How does a small helical protein grip a surface where oily side chains sit beside charged ones? Covering the first kind releases water favorably, while covering the second can be costly unless a partner is supplied. The target, a bacterial ferritin-like diiron domain-containing protein, poses this problem to a 67-residue minibinder. All structures and binding effects here are inferred by computation, and none has been measured.

Target sequence: MGKQARKIVGVDVKKLINDLNKAYCDEWLAFYSYRFMGQVVSGVGYEDMAEFLNKTADIELEHSRELADRIVELGGTPVAQFGMIEKNANVAYPVPPDKTDDYNAIVSTVLAAEAAAIDVYQAIANETFGKDHVTHNVVMHILSEEIQHEEMFENLGLVKQEVEPVKKEAVTARY

Starting binder: SMTYEEVRELIRELMRDPYVTEDEFNFLMALLIKLMMDGPDDEDVREEILEKAKKIRKKIEERRAKQ

This is the structural model for those sequences.
């Protein structure tokens, strides 16, 4: 990113890069989880559930690219080591259900991860509002997609119970 | 009323239509998931889904007619 662009950011750039990197790691965890579930899903109707999971995974992968692009524009570097992704993430890994034909559990896993993502992007949107308009715009685009998807599932009655955001215990970074 | 498979095939046909919008595709995908989870044993759910899919079909047909 150019020197002038870094100068006009009205927020602590190092902290913002760190926050974006954590979200970048969240997206990789979601991508991996959904891609895996799409690969192993079974039972009657598995083709449709696999298509849903694979499409959702592709969306999360695109989110990771958008975040990585912005991190680089700010003069940062996306998390480079695969072994550091889970440790740097905001959220716990969305663990695929043991039963590959339990569609309620599969959908609940995706929706819990989306709820956690909404919280993360809302926080970054609040941090950047009126300060870093470029990052705010990137994050609002992603946030809008997550909210729209959640509302679609809620309106169709696919949320069978209140979904809690997937949360991690406090983690001390010692890597 | 239409069977589970008949509703499913309608939804999948609409998802492949060249005039479907991205938002409509995403909603049809969600309808497909709802149908799969709740529709096999519930005629009322299948009928509700069918009505929503038909509304999208009408919009697709209107766009095709304007081309």
């Amino acid at each position: 990113m150019g020197k002038q662009a870094r100068k006009i950011v009205g927020v602590d750039v190092k902290k913002l890069i760190n926050d974006l990197n954590k979200a970048y790691c969240d997206e990789w965890l979601a991508f991996y989880s959904y891609r895996f579930m799409g690969q192993v899903v079974s039972g009657v109707g598995y083709e449709d559930m696999a298509e849903f999971l694979n499409k959702t995974a592709d969306i999360e992968l695109e989110h990771s690219r958008e975040l990585a692009d912005r991190i680089v524009e700010l003069g940062g570097t996306p998390v480079a080591q695969f072994g550091m992704i889970e440790k740097n993430a905001n959220v716990a890994y969305p663990v695929p259900p043991d039963k590959t034909d339990d569609y309620n559990a599969i959908v609940s896993t995706v929706l819990a991860a989306e709820a956690a993502a909404i919280d993360v992007y809302q926080a970054i949107a609040n941090e950047t509002f009126g300060k870093d308009h470029v990052t705010h715009n990137v994050v609002m685009h992603i946030l809008s997609e997550e909210i729209q998807h959640e509302e679609m599932f809620e309106n169709l009655g696919l949320v069978k119970q209140e979904v809690e955001p997937v949360k991690k215990e406090a983690v001390t970074a010692r890597y | 009323s239409m069977t589970y498979e008949e509703v499913r095939e309608l939804i999948r046909e609409l998802m492949r239509d060249p005039y479907v919008t991205e938002d409509e595709f995403n909603f049809l995908m969600a309808l497909l998931i709802k149908l799969m989870m709740d529709g096999p044993d519930d005629e009322d759910v299948r009928e509700e889904i069918l009505e929503k899919a038909k509304k999208i079909r009408k919009k697709i047909e209107e766009r095709r007619a304007k081309q």

The binder's second helix supplies most of the starting interface, while Arg8 and Arg12 on its first helix pair with target acids. Each design is made from the baseline, the best binder so far, and compared with it. Replacements always refer to the binder.

Does Ile33Val + Lys34Ala make this binder stickier to the target in the model?

Result: No, it is predicted to be far less sticky. In the baseline's second helix, Ile33 rests against target Met49, Phe52 and Leu158, while Lys34 lies along target Leu156 and Leu158 and hydrogen-bonds to the Leu156 backbone. With both shortened, no reliable bound arrangement emerges. Lost packing and a lost hydrogen bond are plausible causes, though neither replacement is tested alone. The starting binder remains the baseline.

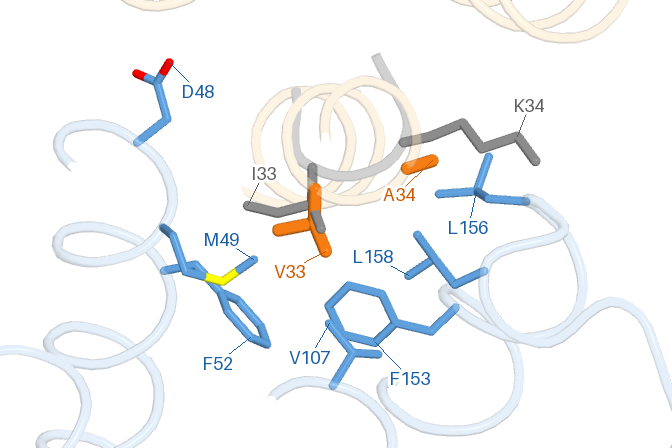
Ile33Val + Lys34Ala near target Met49, Phe52, Leu156 and Leu158, with old side chains gray, new ones orange and target residues blue. These views use one predicted model apiece and draw its polar contacts as dashes; a bond that most other predictions lack is treated as absent in the text.

Would you expect Met15Lys to loosen this binder's hold on the target?

Result: No, it tightens the predicted hold. Met15, on the first helix, only grazes target Glu51, whereas lysine forms a salt bridge with it. Binder Arg12 gives up its own bridge to Glu51, and Arg8 gains one to target Glu47. An added positive charge appears to suit this acidic stretch, and Lys15 joins the baseline.

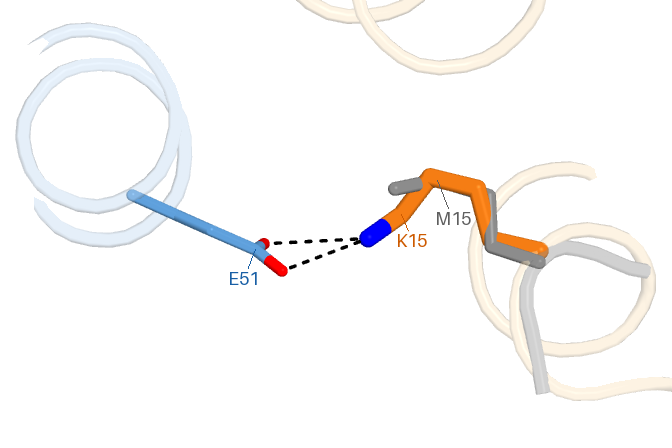
Met15Lys beside target Glu51.

Would you keep the Asn26Met + Ala30Met + Met36Ile variant or drop it?

Result: Keep it; computed binding improves. Along the second helix, Asn26 meets only target Met152, while Met26 also reaches Ile59 and His149. Met30 retains alanine's contacts with target Met152 and Phe153 and adds Phe52 and His149. Ile36 stays on target Gly45 and Tyr103, trading Met49 for Asp48, and binder Asp23 gains a hydrogen bond to target Gln148. The flexible methionines probably fill space that shorter side chains leave open, but the credit belongs to the group. All three enter the baseline.

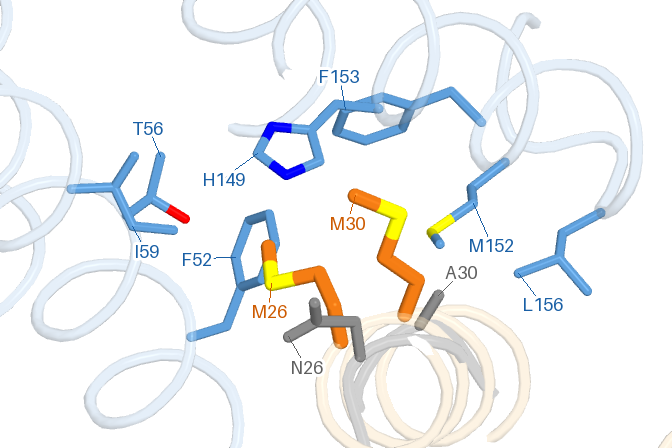
Asn26Met and Ala30Met among target Phe52, Ile59, His149, Met152 and Phe153.

Does Met30Tyr + Ile36Phe make the modelled binder stickier?

Result: No, it comes out far less sticky in the prediction and is set aside. The binder shifts. Tyr30 leaves target Phe52, His149 and Phe153 to lie against Met152, Asn155 and Leu156, while Phe36 exchanges target Asp48 for Val44. The links from binder Arg8 to target Glu47 and from Asp23 to target Gln148 also break. One or both rigid rings may be too bulky for the original fit.

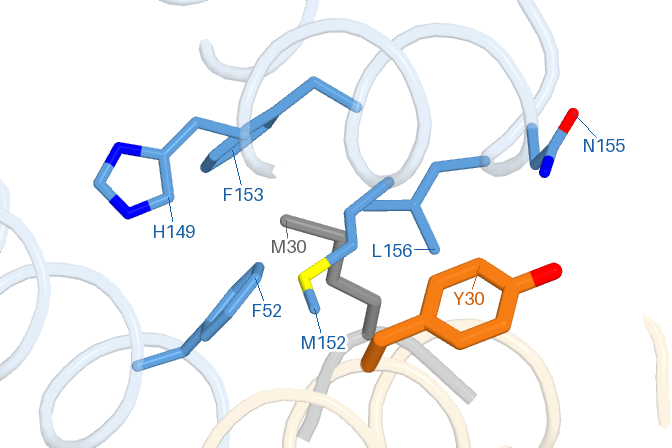
Met30Tyr with target Phe52, His149, Met152, Phe153, Asn155 and Leu156.

Would you expect Lys15His + Phe27Asn + Ile33Glu to loosen the hold?

Result: Yes, the predicted hold loosens greatly, so the baseline stands. There, Lys15 pairs with target Glu51, Phe27 on the second helix covers target Met152 and Leu156, and Ile33 sits on target Met49 and Phe52. The variant cannot be placed on the target with confidence. Burying a carboxylate at position 33 is a likely penalty, although the other replacements could also contribute.

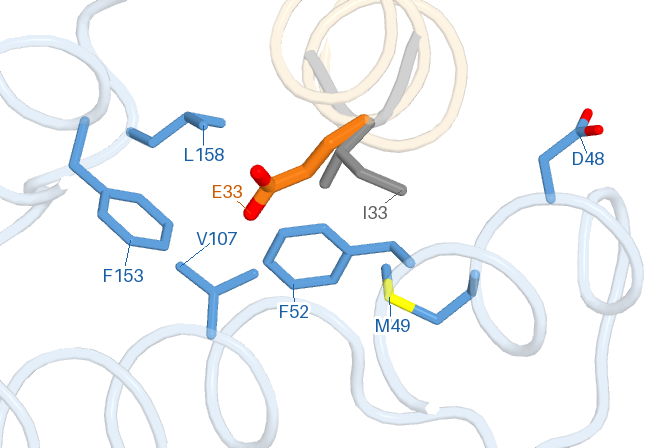
Ile33Glu, laid onto the earlier design's pose, near target Asp48, Met49 and Phe52.

Would you keep the Met29Gln variant or drop it?

Result: Drop it; predicted binding suffers. Met29, midway along the second helix, touches target Glu51, Phe52 and Lys55. Glutamine keeps the latter two but loses Glu51. Since it is similar in length and more polar, this single replacement suggests that a nonpolar side chain better suits the aromatic ring and the carbon stems of its charged neighbors.

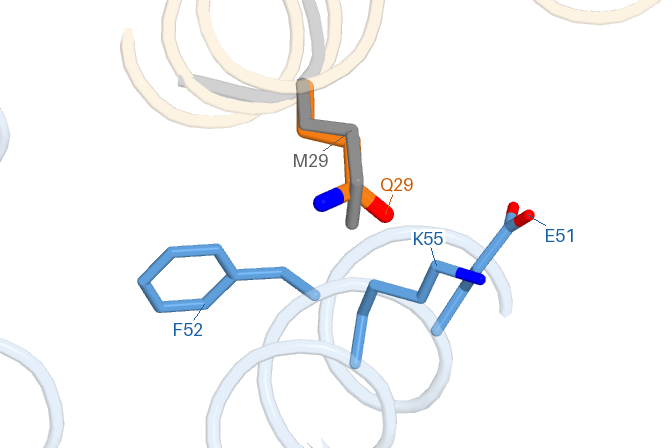
Met29Gln against target Glu51, Phe52 and Lys55.

Is Glu22Asp + Leu31Glu predicted to make this binder stickier?

Result: No, it is computed to be much less sticky, and neither replacement stays. On the second helix, Glu22 only brushes target Lys55, and Asp22 finds no lasting partner. Glu31 presses against target Leu156, which Leu31 hardly reaches. Elsewhere, binder Asp23, Met26 and Phe27 lose target Gln148, His149 and Met152, respectively. A charge against leucine may be unfavorable, so closer contact need not be better contact.

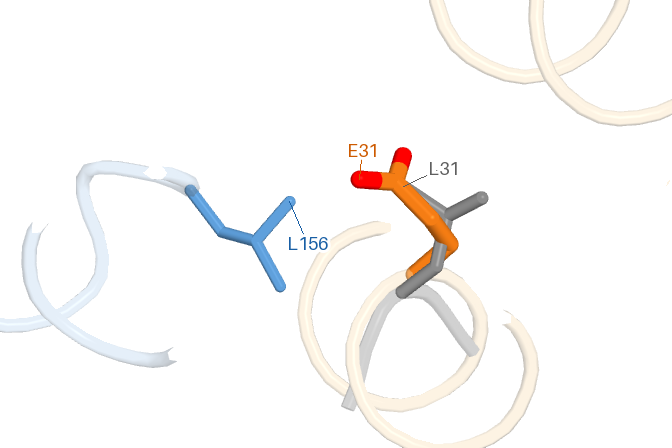
Leu31Glu beside target Leu156.

Would you expect Phe27Glu + Met37Ile to loosen the binder's grip?

Result: Yes, the modelled grip loosens, leaving the baseline unchanged. Glu27 abandons phenylalanine's contacts with target Met152 and Leu156. Near the end of the second helix, Met37 spans target Tyr103, Asn104, Val107 and Leu158, but Ile37 reaches only Tyr103. Binder Asp23, Met26 and Lys52 lose contacts too. Thinner hydrophobic coverage could explain the decline, without showing which replacement is responsible.

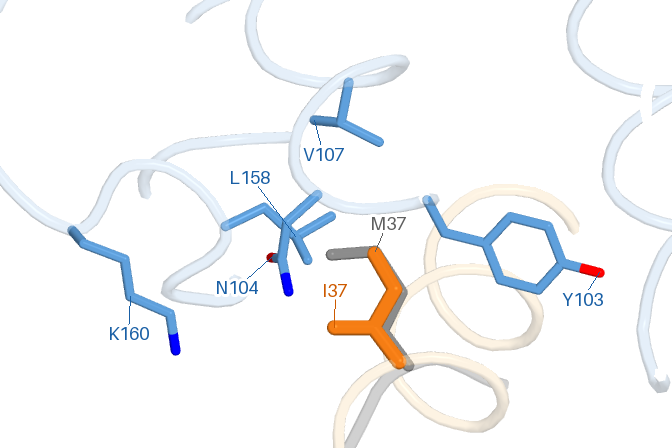
Met37Ile near target Tyr103, Asn104, Val107 and Leu158.

Would you keep or drop Phe27His + Ile36Glu?

Result: Drop it; computed binding suffers badly. The binder changes position, and residue 27 moves from target Met152 and Leu156 to Gly45, with a hydrogen bond to Asp48. Glu36 keeps none of isoleucine's contacts with target Gly45, Asp48 and Tyr103. Making both positions polar seems to remove packing that holds the helix in place.

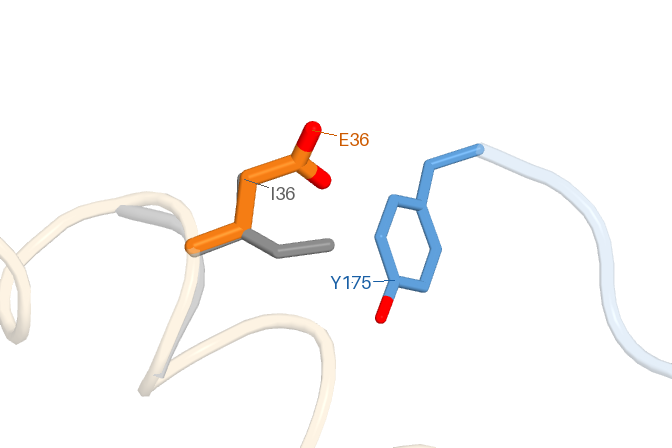
Ile36Glu with target Tyr175, the old binder laid onto the new pose.

Does Glu22Ala + Phe27Leu + Leu32Val make for a stickier binder in the model?

Result: No, it is predicted to be less sticky and is not retained. Ala22 loses a faint touch on target Lys55, and Leu27 keeps target Leu156 but not Met152. Val32, on the second helix, meets target Asp48 just as leucine does. Binder Met26 also parts from target Ile59. The smaller side chain at 27 is one possible cause.

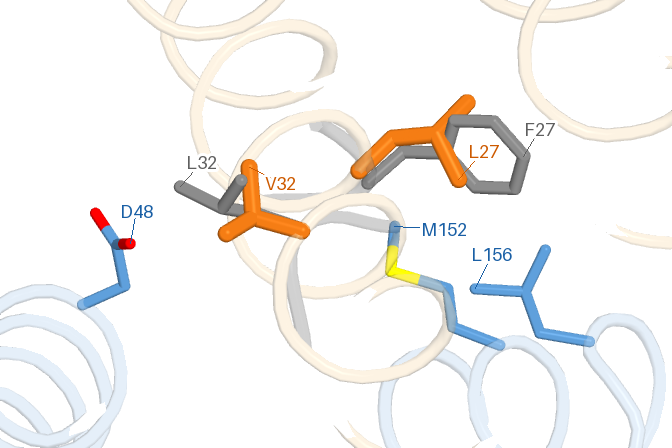
Phe27Leu and Leu32Val with target Asp48, Met152 and Leu156.

Would you expect Met29Ile + Ile33Gln to loosen the hold on the target?

Result: Yes, the computed hold loosens sharply, and the baseline stays. Met29 and Ile33 both lean on target Phe52, and without them the model finds no trustworthy placement. Branching at 29 or a polar amide at 33 could spoil that fit. Each design so far that replaces Ile33 ends this way, though always alongside other replacements.

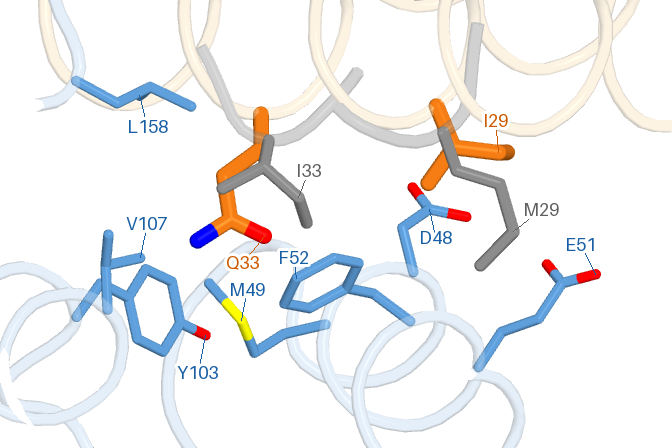
Met29Ile + Ile33Gln, laid onto the earlier design's pose, near target Met49, Glu51 and Phe52.

Would you keep the Glu22Met + Asp23Ala + Leu32Phe variant or drop it?

Result: Drop it; predicted binding falls steeply. Met22 loses the light contact with target Lys55, Ala23 cannot make aspartate's hydrogen bond to target Gln148, and Phe32 remains on target Asp48 without gaining a partner. Binder Arg8 loses target Glu47, and Met37 loses target Val107. The missing polar links may matter, as may the extra bulk at 32.

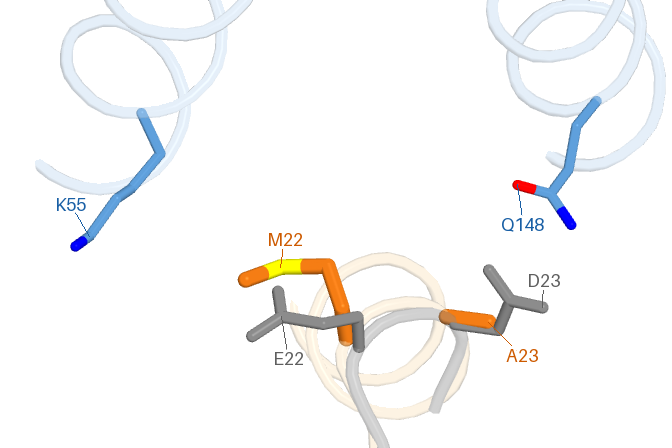
Glu22Met and Asp23Ala near target Lys55 and Gln148.

Does Phe25Gln + Met37Ile make the modelled binder stickier to the target?

Result: Yes, it is predicted to be stickier and becomes the baseline. Phe25, on the second helix, lies against target Lys55, which Gln25 merely skims. Ile37 keeps target Tyr103 and Asn104 but gives up Val107 and Leu158, and binder Met26 loses target Ile59. These contacts do not explain the gain. Met37Ile also appears in the unfavorable pairing with Phe27Glu, so its own contribution remains unknown.

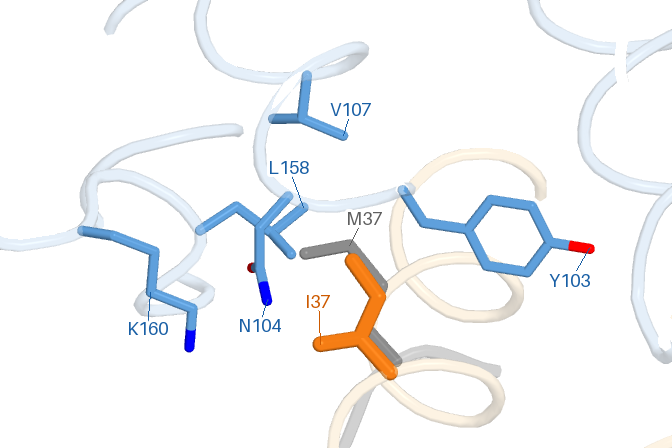
Met37Ile among target Tyr103, Asn104, Val107 and Leu158.

Would you expect Arg12Gln + Leu32Met + Asp38Ser to loosen the hold?

Result: Yes, the predicted hold loosens, and the design is dropped. The salt bridge from Arg12 to target Asp48 becomes a hydrogen bond, while Met32 touches that same acid as leucine does. At the end of the second helix, Ser38 loses aspartate's bridge to target Lys160. Weaker charge pairing is a reasonable explanation.

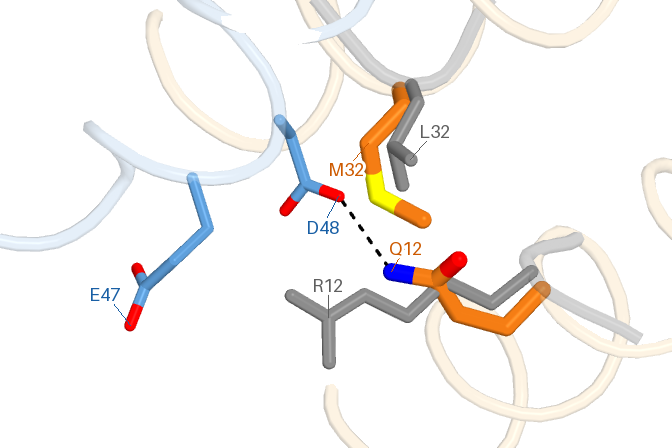
Arg12Gln and Leu32Met beside target Glu47 and Asp48.

Would you keep the Asp38Trp variant or drop it?

Result: Drop it; modelled binding suffers. Tryptophan settles against target Leu158 but forfeits the salt bridge to target Lys160. Binder Lys34 is no longer close to that like charge, yet this relief and the new packing apparently fail to repay the loss.

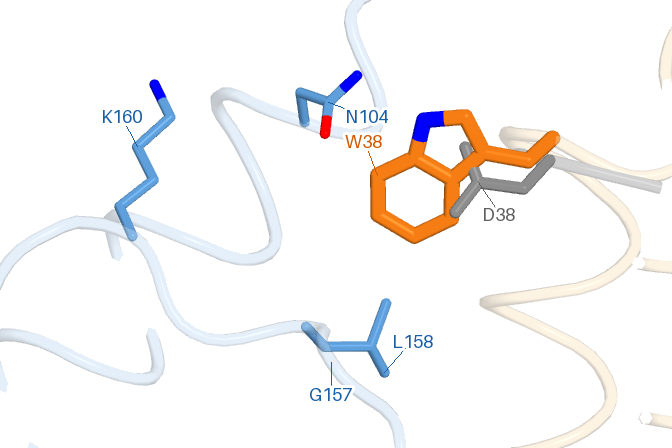
Asp38Trp near target Asn104, Gly157, Leu158 and Lys160.

The best design overall carries Met15Lys + Phe25Gln + Asn26Met + Ala30Met + Met36Ile + Met37Ile. It is predicted to bind far better than the starting binder, with a confidently modelled interface.

Final binder: SMTYEEVRELIRELKRDPYVTEDEQMFLMMLLIKLIIDGPDDEDVREEILEKAKKIRKKIEERRAKQ

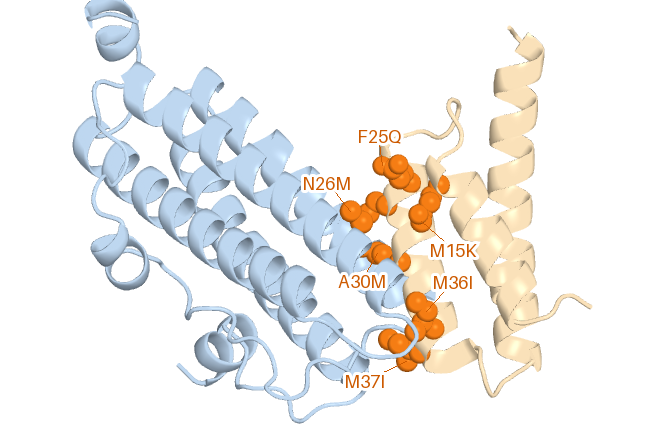
The whole final complex, target pale blue and binder pale orange, with side chains that differ from the start as orange spheres.

What does this target want from a binder?

The predictions favor a hydrophobic face on the second helix. Binder Met26, Met29, Met30 and Ile33 gather around target Phe52, Phe27 covers target Met152 and Leu156, and Ile36 and Ile37 meet target Tyr103. Flexible methionines appear to suit the center, although only Met29 is tested alone.

Around that face, they favor complementary polar partners: positive Arg8, Arg12, Lys15 and Arg16 toward target Glu47, Asp48 and Glu51, Asp23 toward target Gln148, Lys34 toward the backbone of target Leu156, and Asp38 toward target Lys160. Single replacements support Lys15 and Asp38 most directly.

They disfavor glutamine at 29 and removing the acid at 38. With less certainty, because the replacements come in groups, they also argue against shrinking Ile33 or making it polar, replacing Phe27, putting aromatic rings at 30 and 36, and placing acids at 31 or 36.